# Fitting a nanobody to a helical face of CutA

This site on CutA, a divalent-cation tolerance protein from Acidobacteriota, posed a mixed chemical problem. Its helices and loops presented a phenylalanine and a leucine among lysines, glutamates and amides. A binder had to cover the nonpolar surface while supplying partners for any polar groups it shielded from water.

Target sequence: MKSEAIVVLTTAPNIKEGETLAQKIIKSKLAACVQVLPPMKSFYWWENDVQIDSEHLLLIKTLSVKFSELKEFIQANHSYDVPEIIALKASDVAENYLVWMKNYLSE

Starting nanobody: QVQLQESGGGLVQPGGSLRLSCAASGSSFSIGAMGWYRQAPGKQREQVATITSGGVTFYADSVKGRFTISRDNAKNTVYLQMNSLKPEDTAVYYCNALIYDSYPGGTKSWGQGTQVTVSS

Modelled complex:
Amino acid sequence: MKSEAIVVLTTAPNIKEGETLAQKIIKSKLAACVQVLPPMKSFYWWENDVQIDSEHLLLIKTLSVKFSELKEFIQANHSYDVPEIIALKASDVAENYLVWMKNYLSE
Amino acid sequence: QVQLQESGGGLVQPGGSLRLSCAASGSSFSIGAMGWYRQAPGKQREQVATITSGGVTFYADSVKGRFTISRDNAKNTVYLQMNSLKPEDTAVYYCNALIYDSYPGGTKSWGQGTQVTVSS
Repeated sequence: MKSEAIVVLTTAPNIKEGETLAQKIIKSKLAACVQVLPPMKSFYWWENDVQIDSEHLLLIKTLSVKFSELKEFIQANHSYDVPEIIALKASDVAENYLVWMKNYLSE
Repeated sequence: QVQLQESGGGLVQPGGSLRLSCAASGSSFSIGAMGWYRQAPGKQREQVATITSGGVTFYADSVKGRFTISRDNAKNTVYLQMNSLKPEDTAVYYCNALIYDSYPGGTKSWGQGTQVTVSS
């Protein structure tokens, strides 16, 4: 049976915003776990040049049924107008971890 | 293009109640999350509550249990029921919404604000 679990990627411009967004996501029961990673360099094309920013990656562990609402929530609570929001399907999840996720997110 | 109009603010005694409304109007749009923010004099604007199109809610700790956010998707309207009001709830309350129109992705739109004053 295929996993219902996903990891959603988004970014934040600084640690304070990343941690604030993470707390809001958890408190709203939109994800069971959010990790805010240390600073990284982001390279992207904008205004005819390569731009370089320092950002934090957020790894959001949730269920696929939550994605639509999580996306809206991130868009509404994010400082970026067009935040990165990408879902990756988990091929497998350890059974006890998946049960834990489902228990929190269903209640 | 899309306009948000708040209403329902006013003066109320401590312990009283108010209901704020915010209606979106315009053409050719749909709405994602809607929310309420407030700004007291000399303070930064802070989130009060958010509700997604599917009804997932978030509340700031300072209002949880006293305020209730709800929405009527058919009317493109969000409400904030404010009970057990305290003087520290005095602020200009702003509505916002995530608007999906002809552009890729959503854009955030804000209302003009409505004053809520809680005093004896």

All structures and binding changes here were predicted by computation, not observed in experiments. Numbering runs sequentially along each chain and follows no antibody scheme.

At the start, the nanobody's CDR1 and CDR2 hydrogen-bonded to the target's acidic pair, Glu69 and Glu72. Its framework reached target Lys24, Lys27 and Asn77, while CDR3 lay against target Gln75 and Ala76. Each variant carried one or two swaps in the nanobody and was compared with the running best from which it was made.

## CDR2 and the target helices

The first swap, Thr52Ile, replaced a threonine that hydrogen-bonded to target Glu69 and rested against Glu72 and Phe73. The modelled interaction got weaker. Isoleucine touched the same residues without the hydrogen bond, and binder Gly54 and Val56 lost their contacts with Glu69. The hydroxyl probably helped seat the whole loop.

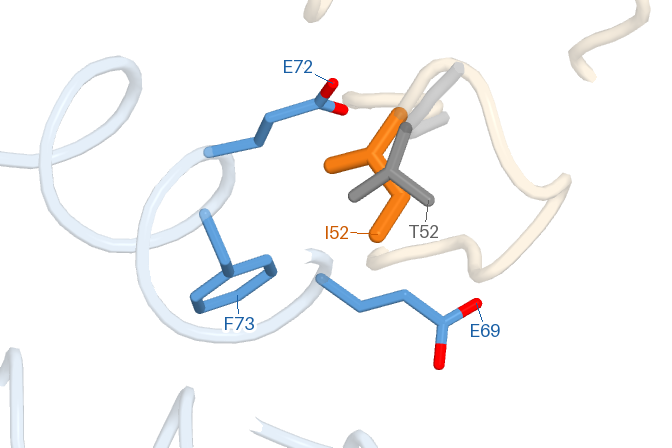
Thr52Ile beside target Glu69, Glu72 and Phe73, with the old side chain gray, the new one orange and target residues blue. Here and below, any dashes link polar atoms that lie close in one sampled model; the text counts only contacts that most of the models share.

Thr52Asp came paired with Phe58Asp, which removed a ring lying against target Lys24, Lys27 and Phe73. The predicted loss was large. No reliable binding arrangement emerged. Negative charge near the target glutamates and the loss of aromatic packing were both plausible causes, but their effects could not be separated.

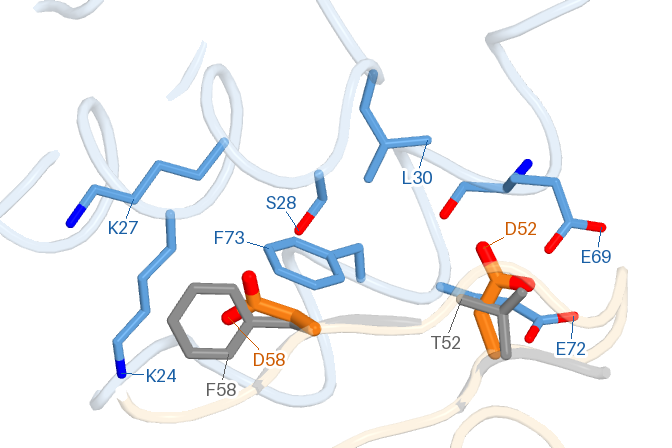
Thr52Asp and Phe58Asp laid onto the earlier design's pose, near target Lys24, Lys27, Glu69, Glu72 and Phe73.

Phe58Tyr added a hydroxyl to that same ring, alongside Pro104Gly at a CDR3 position with no lasting target contact. Predicted binding was improved, and this variant became the running best. Tyr58 lay against target Lys24 and Phe73 but not Lys27, while Gly104 stayed unengaged. The contacts did not explain the gain or show which swap supplied it.

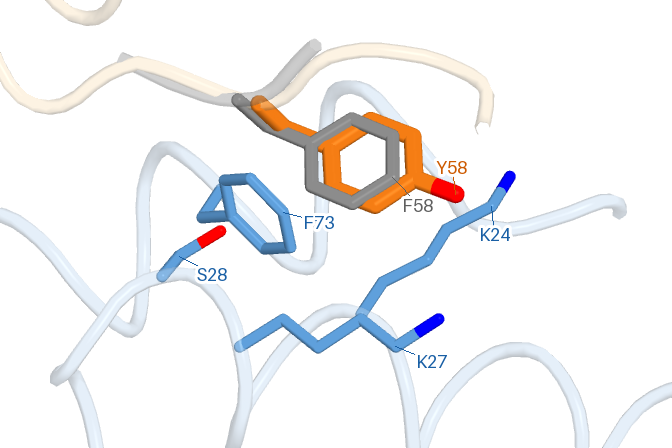
Phe58Tyr with target Lys24, Lys27, Ser28 and Phe73.

Val56Ser altered a side chain resting on target Leu30 and Glu69. Predicted binding was essentially unchanged, so valine stayed. Serine still touched Leu30 and hydrogen-bonded to Glu69 through both backbone and side chain, while nearby binder residues also gained contacts. The new bonds may only have repaid the cost of taking polar groups out of water.

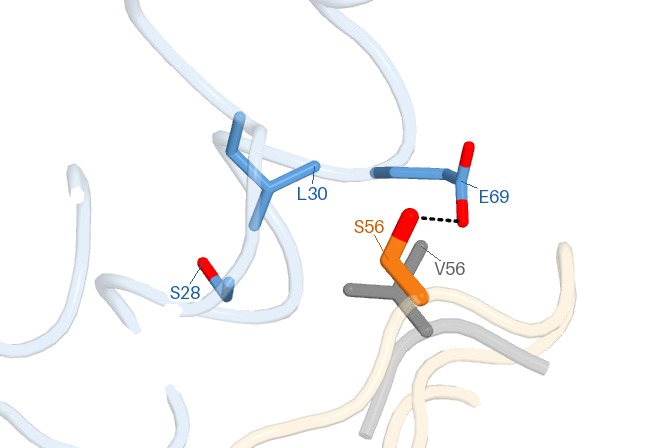
Val56Ser with target Ser28, Leu30 and Glu69.

## CDR2 and the CDR3 edge

The next variant combined Thr52Pro, at the threonine bonded to target Glu69, with Gly106His, at a glycine that grazed target Gln75 and Asp81. The pair was computed to be strongly unfavorable. The nanobody could not be placed with confidence, leaving it unclear which swap was responsible.

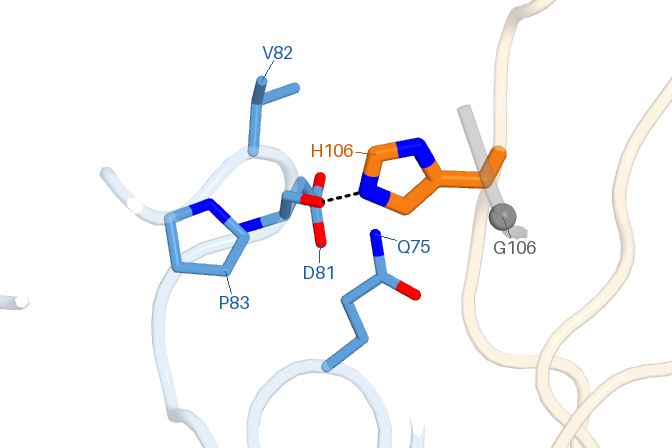
Gly106His with target Gln75, Asp81, Val82 and Pro83.

Gly106Tyr, made alone, put a ring at that lightly engaged glycine. It brought a predicted gain and was carried forward. Tyr106 lay against target Gln75 and hydrogen-bonded to the Asp81 backbone. Binder Tyr100 also settled against Gln75, and binder Lys108 shifted a hydrogen bond from the backbone of target Ala76 to that of Gln75. The ring probably covered surface that glycine had left open.

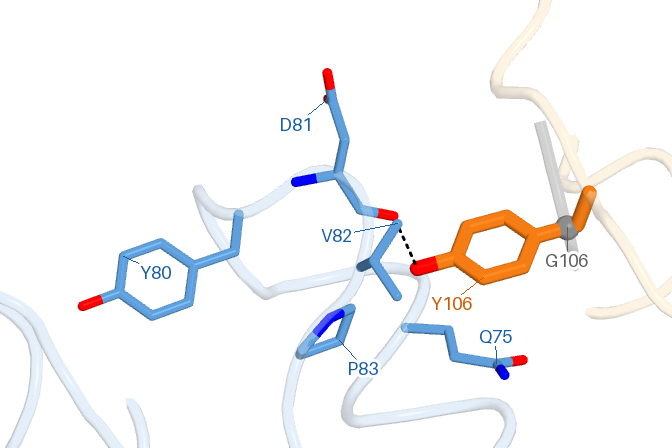
Gly106Tyr with target Gln75 and Tyr80 through Pro83.

Thr52Pro was then made by itself, replacing the threonine that contacted target Glu69 and Phe73. Predicted binding was sharply reduced. Proline touched Glu69 and Glu72 but offered no hydrogen bond, although the backbone of binder Val56 gained one to Glu69. A missing hydroxyl and a constrained backbone were likely causes, and could also have accounted for the earlier loss with Gly106His.

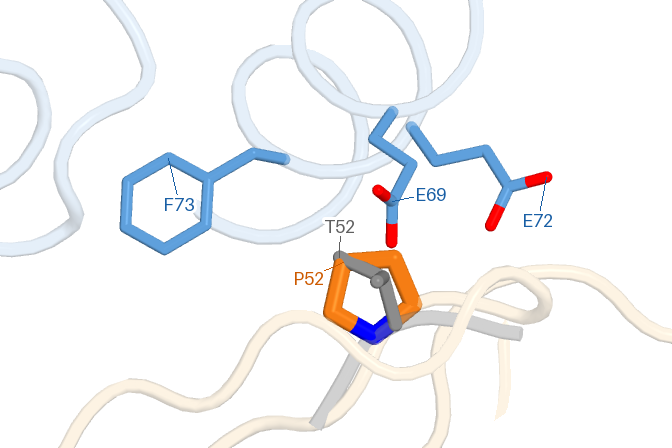
Thr52Pro with target Glu69, Glu72 and Phe73.

Tyr106Phe removed the hydroxyl from the residue that touched target Gln75 and bonded to the Asp81 backbone. The modelled interaction stayed about the same, and tyrosine was retained. Phenylalanine lost the bond but lay against target Gln75 and Pro83, suggesting that the ring supplied most of the benefit here.

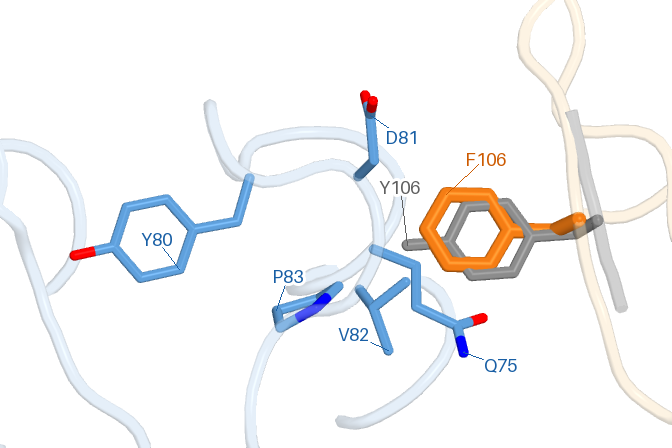
Tyr106Phe with target Gln75 and Tyr80 through Pro83.

## Around target Phe73 and Ala76

Thr50Ile changed a CDR2 residue that only brushed target Asn77. The modelled interaction got stronger, making this the running best. Ile50 lightly contacted target Phe73, Ala76 and Asn77, and binder Tyr58 now reached target Lys27. With so little direct contact, the explanation was tentative: isoleucine may have filled a nonpolar gap and helped position the tyrosine.

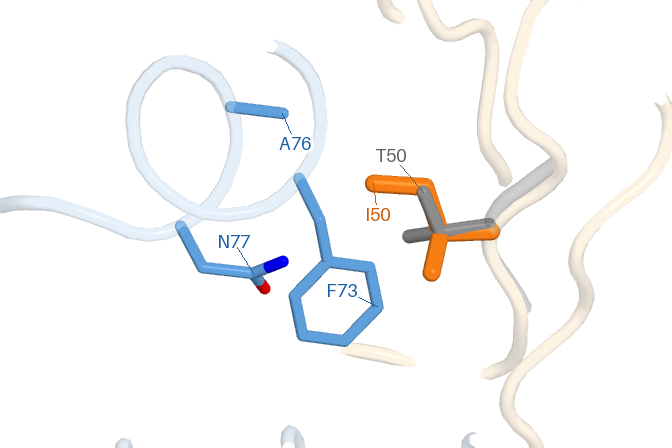
Thr50Ile with target Phe73, Ala76 and Asn77.

Ile50Leu reshaped that side chain, while Leu98Tyr enlarged a CDR3 residue lying against target Gln75. Together they gave a large predicted loss. Leu50 pressed against target Phe73 and Ala76, and Tyr98 kept Gln75 while bonding to the Asp81 backbone. However, binder Tyr58 lost target Lys27, and binder Lys108 lost target Gln75 and Ala76. One or both replacements may have displaced useful neighbors.

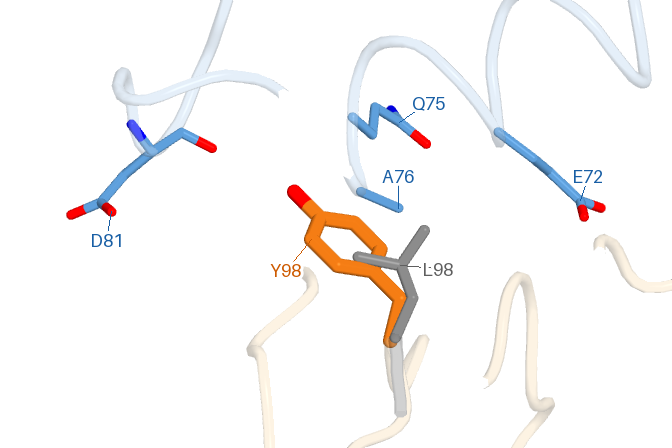
Leu98Tyr with target Glu72, Gln75, Ala76 and Asp81.

Ile50Ala trimmed the side chain that skimmed target Phe73, Ala76 and Asn77. This was expected to reduce affinity. Alanine made no persistent target contact, consistent with a need for nonpolar bulk at this position.

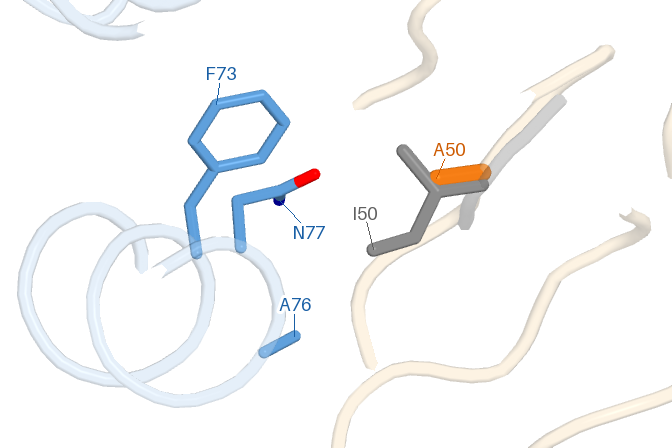
Ile50Ala with target Phe73, Ala76 and Asn77.

Tyr58Val removed the ring spanning target Lys24, Lys27 and Phe73, and Leu98Val shortened the residue against target Gln75. The modelled interaction got much weaker. Val58 reached only Phe73, and the salt bridge from binder Asp61 to target Lys27 disappeared. Val98 kept Gln75 and, along with binder Ile50, packed against target Ala76. The lost contacts pointed toward position 58, though neither swap was tested alone.

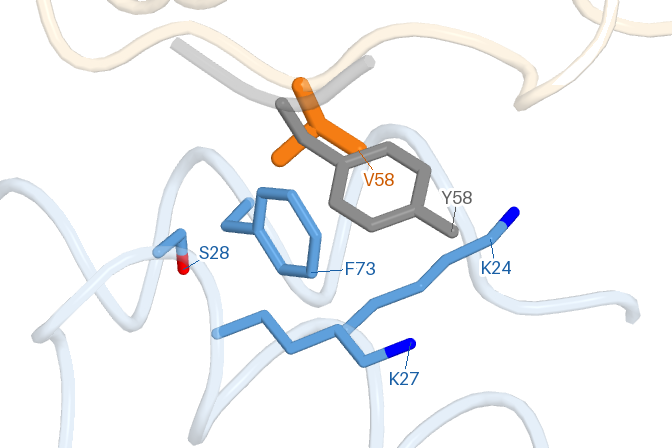
Tyr58Val with target Lys24, Lys27, Ser28 and Phe73.

## CDR3 and CDR1 beside acidic residues

Tyr106Arg introduced a positive charge where tyrosine met target Gln75 and the Asp81 backbone. Predicted binding was reduced. Arginine made the same kinds of contact, so these did not explain the loss. Its flexible chain may have been costlier to immobilize than an aromatic ring.

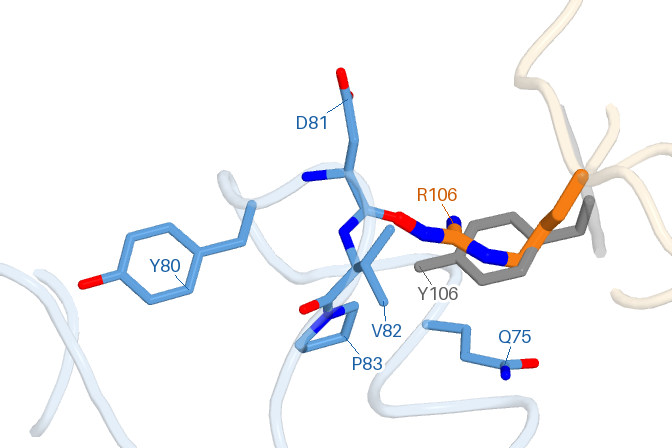
Tyr106Arg with target Gln75 and Tyr80 through Pro83.

In CDR1, Ala33Ser added a hydroxyl to a residue whose backbone bonded to target Glu72. The swap was computed to be roughly neutral and was not kept. Serine preserved that bond and added another through its side chain, while binder Leu98 gained contact with target Ala76. As at position 56, shedding water may have offset the extra bonding.

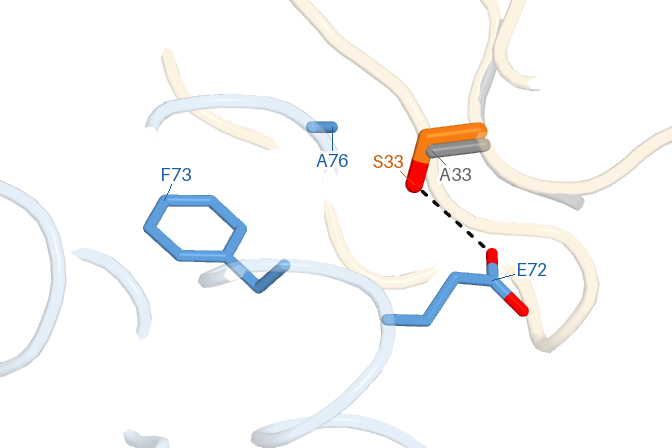
Ala33Ser with target Glu72, Phe73 and Ala76.

Next door, Gly32Ser replaced a glycine in faint contact with target Glu72. A predicted loss followed. Serine sat more fully against Glu72, which did not account for the result. The loop may have relied on a backbone shape that glycine adopts more easily.

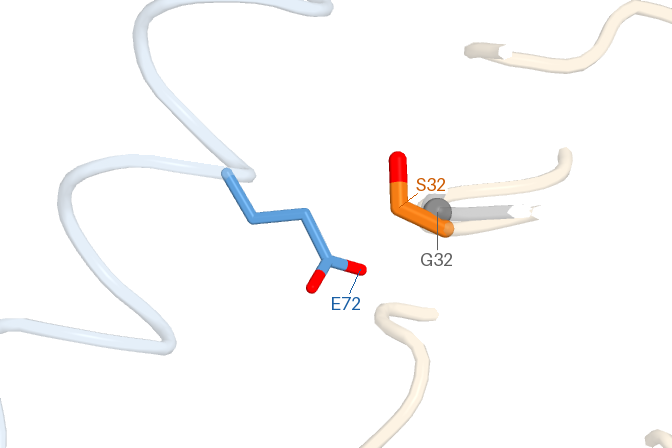
Gly32Ser with target Glu72.

## The CDR2 side chains flanking target Phe73

Thr52Tyr replaced the threonine that bonded to target Glu69 and touched Phe73. It was expected to reduce affinity greatly. No dependable arrangement of the complex was found. Tyrosine has a hydroxyl too, but holds it much farther from the backbone, on a ring that was probably too large for this space.

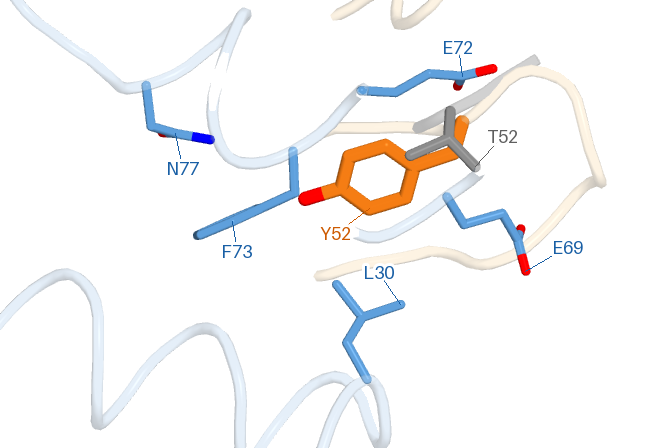
Thr52Tyr with target Leu30, Glu69, Glu72, Phe73 and Asn77.

Tyr58Lys put a charged chain in place of the ring against target Lys24, Lys27 and Phe73. It was computed to be highly unfavorable. Lysine still touched Lys24 and Phe73 and hydrogen-bonded to target Asn77. However, binder Gln47 lost its bond to Lys24, binder Asp61 its salt bridge to Lys27, and binder Lys108 its contact with target Ala76. Losing the ring and adding positive charge near the target lysines probably both contributed.

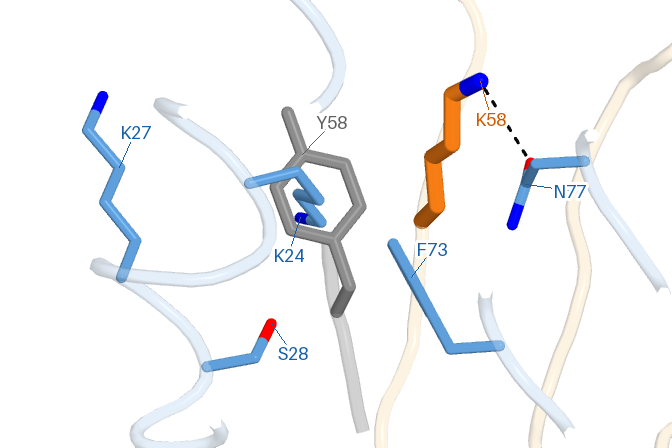
Tyr58Lys with target Lys24, Lys27, Ser28, Phe73 and Asn77.

## The interface as a whole

The best design carried Thr50Ile, Phe58Tyr, Pro104Gly and Gly106Tyr, and its predicted binding was greatly improved over the start.

Final nanobody: QVQLQESGGGLVQPGGSLRLSCAASGSSFSIGAMGWYRQAPGKQREQVAIITSGGVTYYADSVKGRFTISRDNAKNTVYLQMNSLKPEDTAVYYCNALIYDSYGGYTKSWGQGTQVTVSS

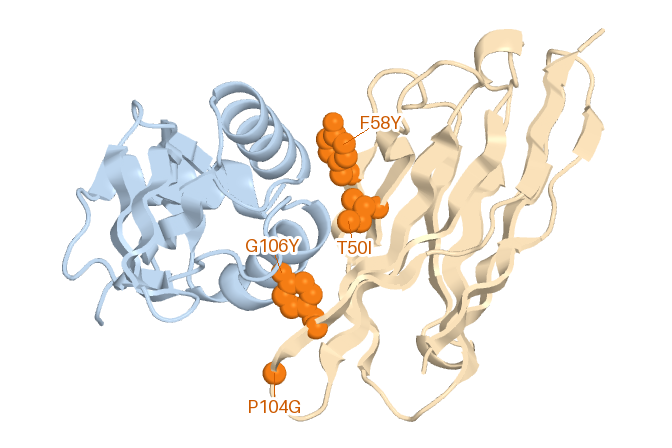
The whole final complex, with the target pale blue, the binder pale orange and side chains that differ from the start as orange spheres.

For this target, the predictions favored a compact polar anchor supported by aromatic and aliphatic packing. Binder Thr52 anchored the acidic patch, bonding to target Glu69 alongside the Gly54 backbone, while binder Ala33 and Ser53 held target Glu72. An aromatic ring was favored at binder position 58, against target Phe73 and the lysines, with framework Gln47 and Asp61 left free to bond to those lysines. Isoleucine suited position 50 better than threonine or alanine. Either tyrosine or phenylalanine suited position 106, joining binder Leu98, Tyr100 and Lys108 around target Gln75.

The predictions argued against nonpolar, rigid or bulky replacements for Thr52, positive charge at binder positions 58 and 106, and serine in place of Gly32. Extra hydrogen bonds from serine at 33 or 56 brought no clear predicted gain, and variants that made new contacts while disturbing the binder's hold on the target lysines generally fared worse.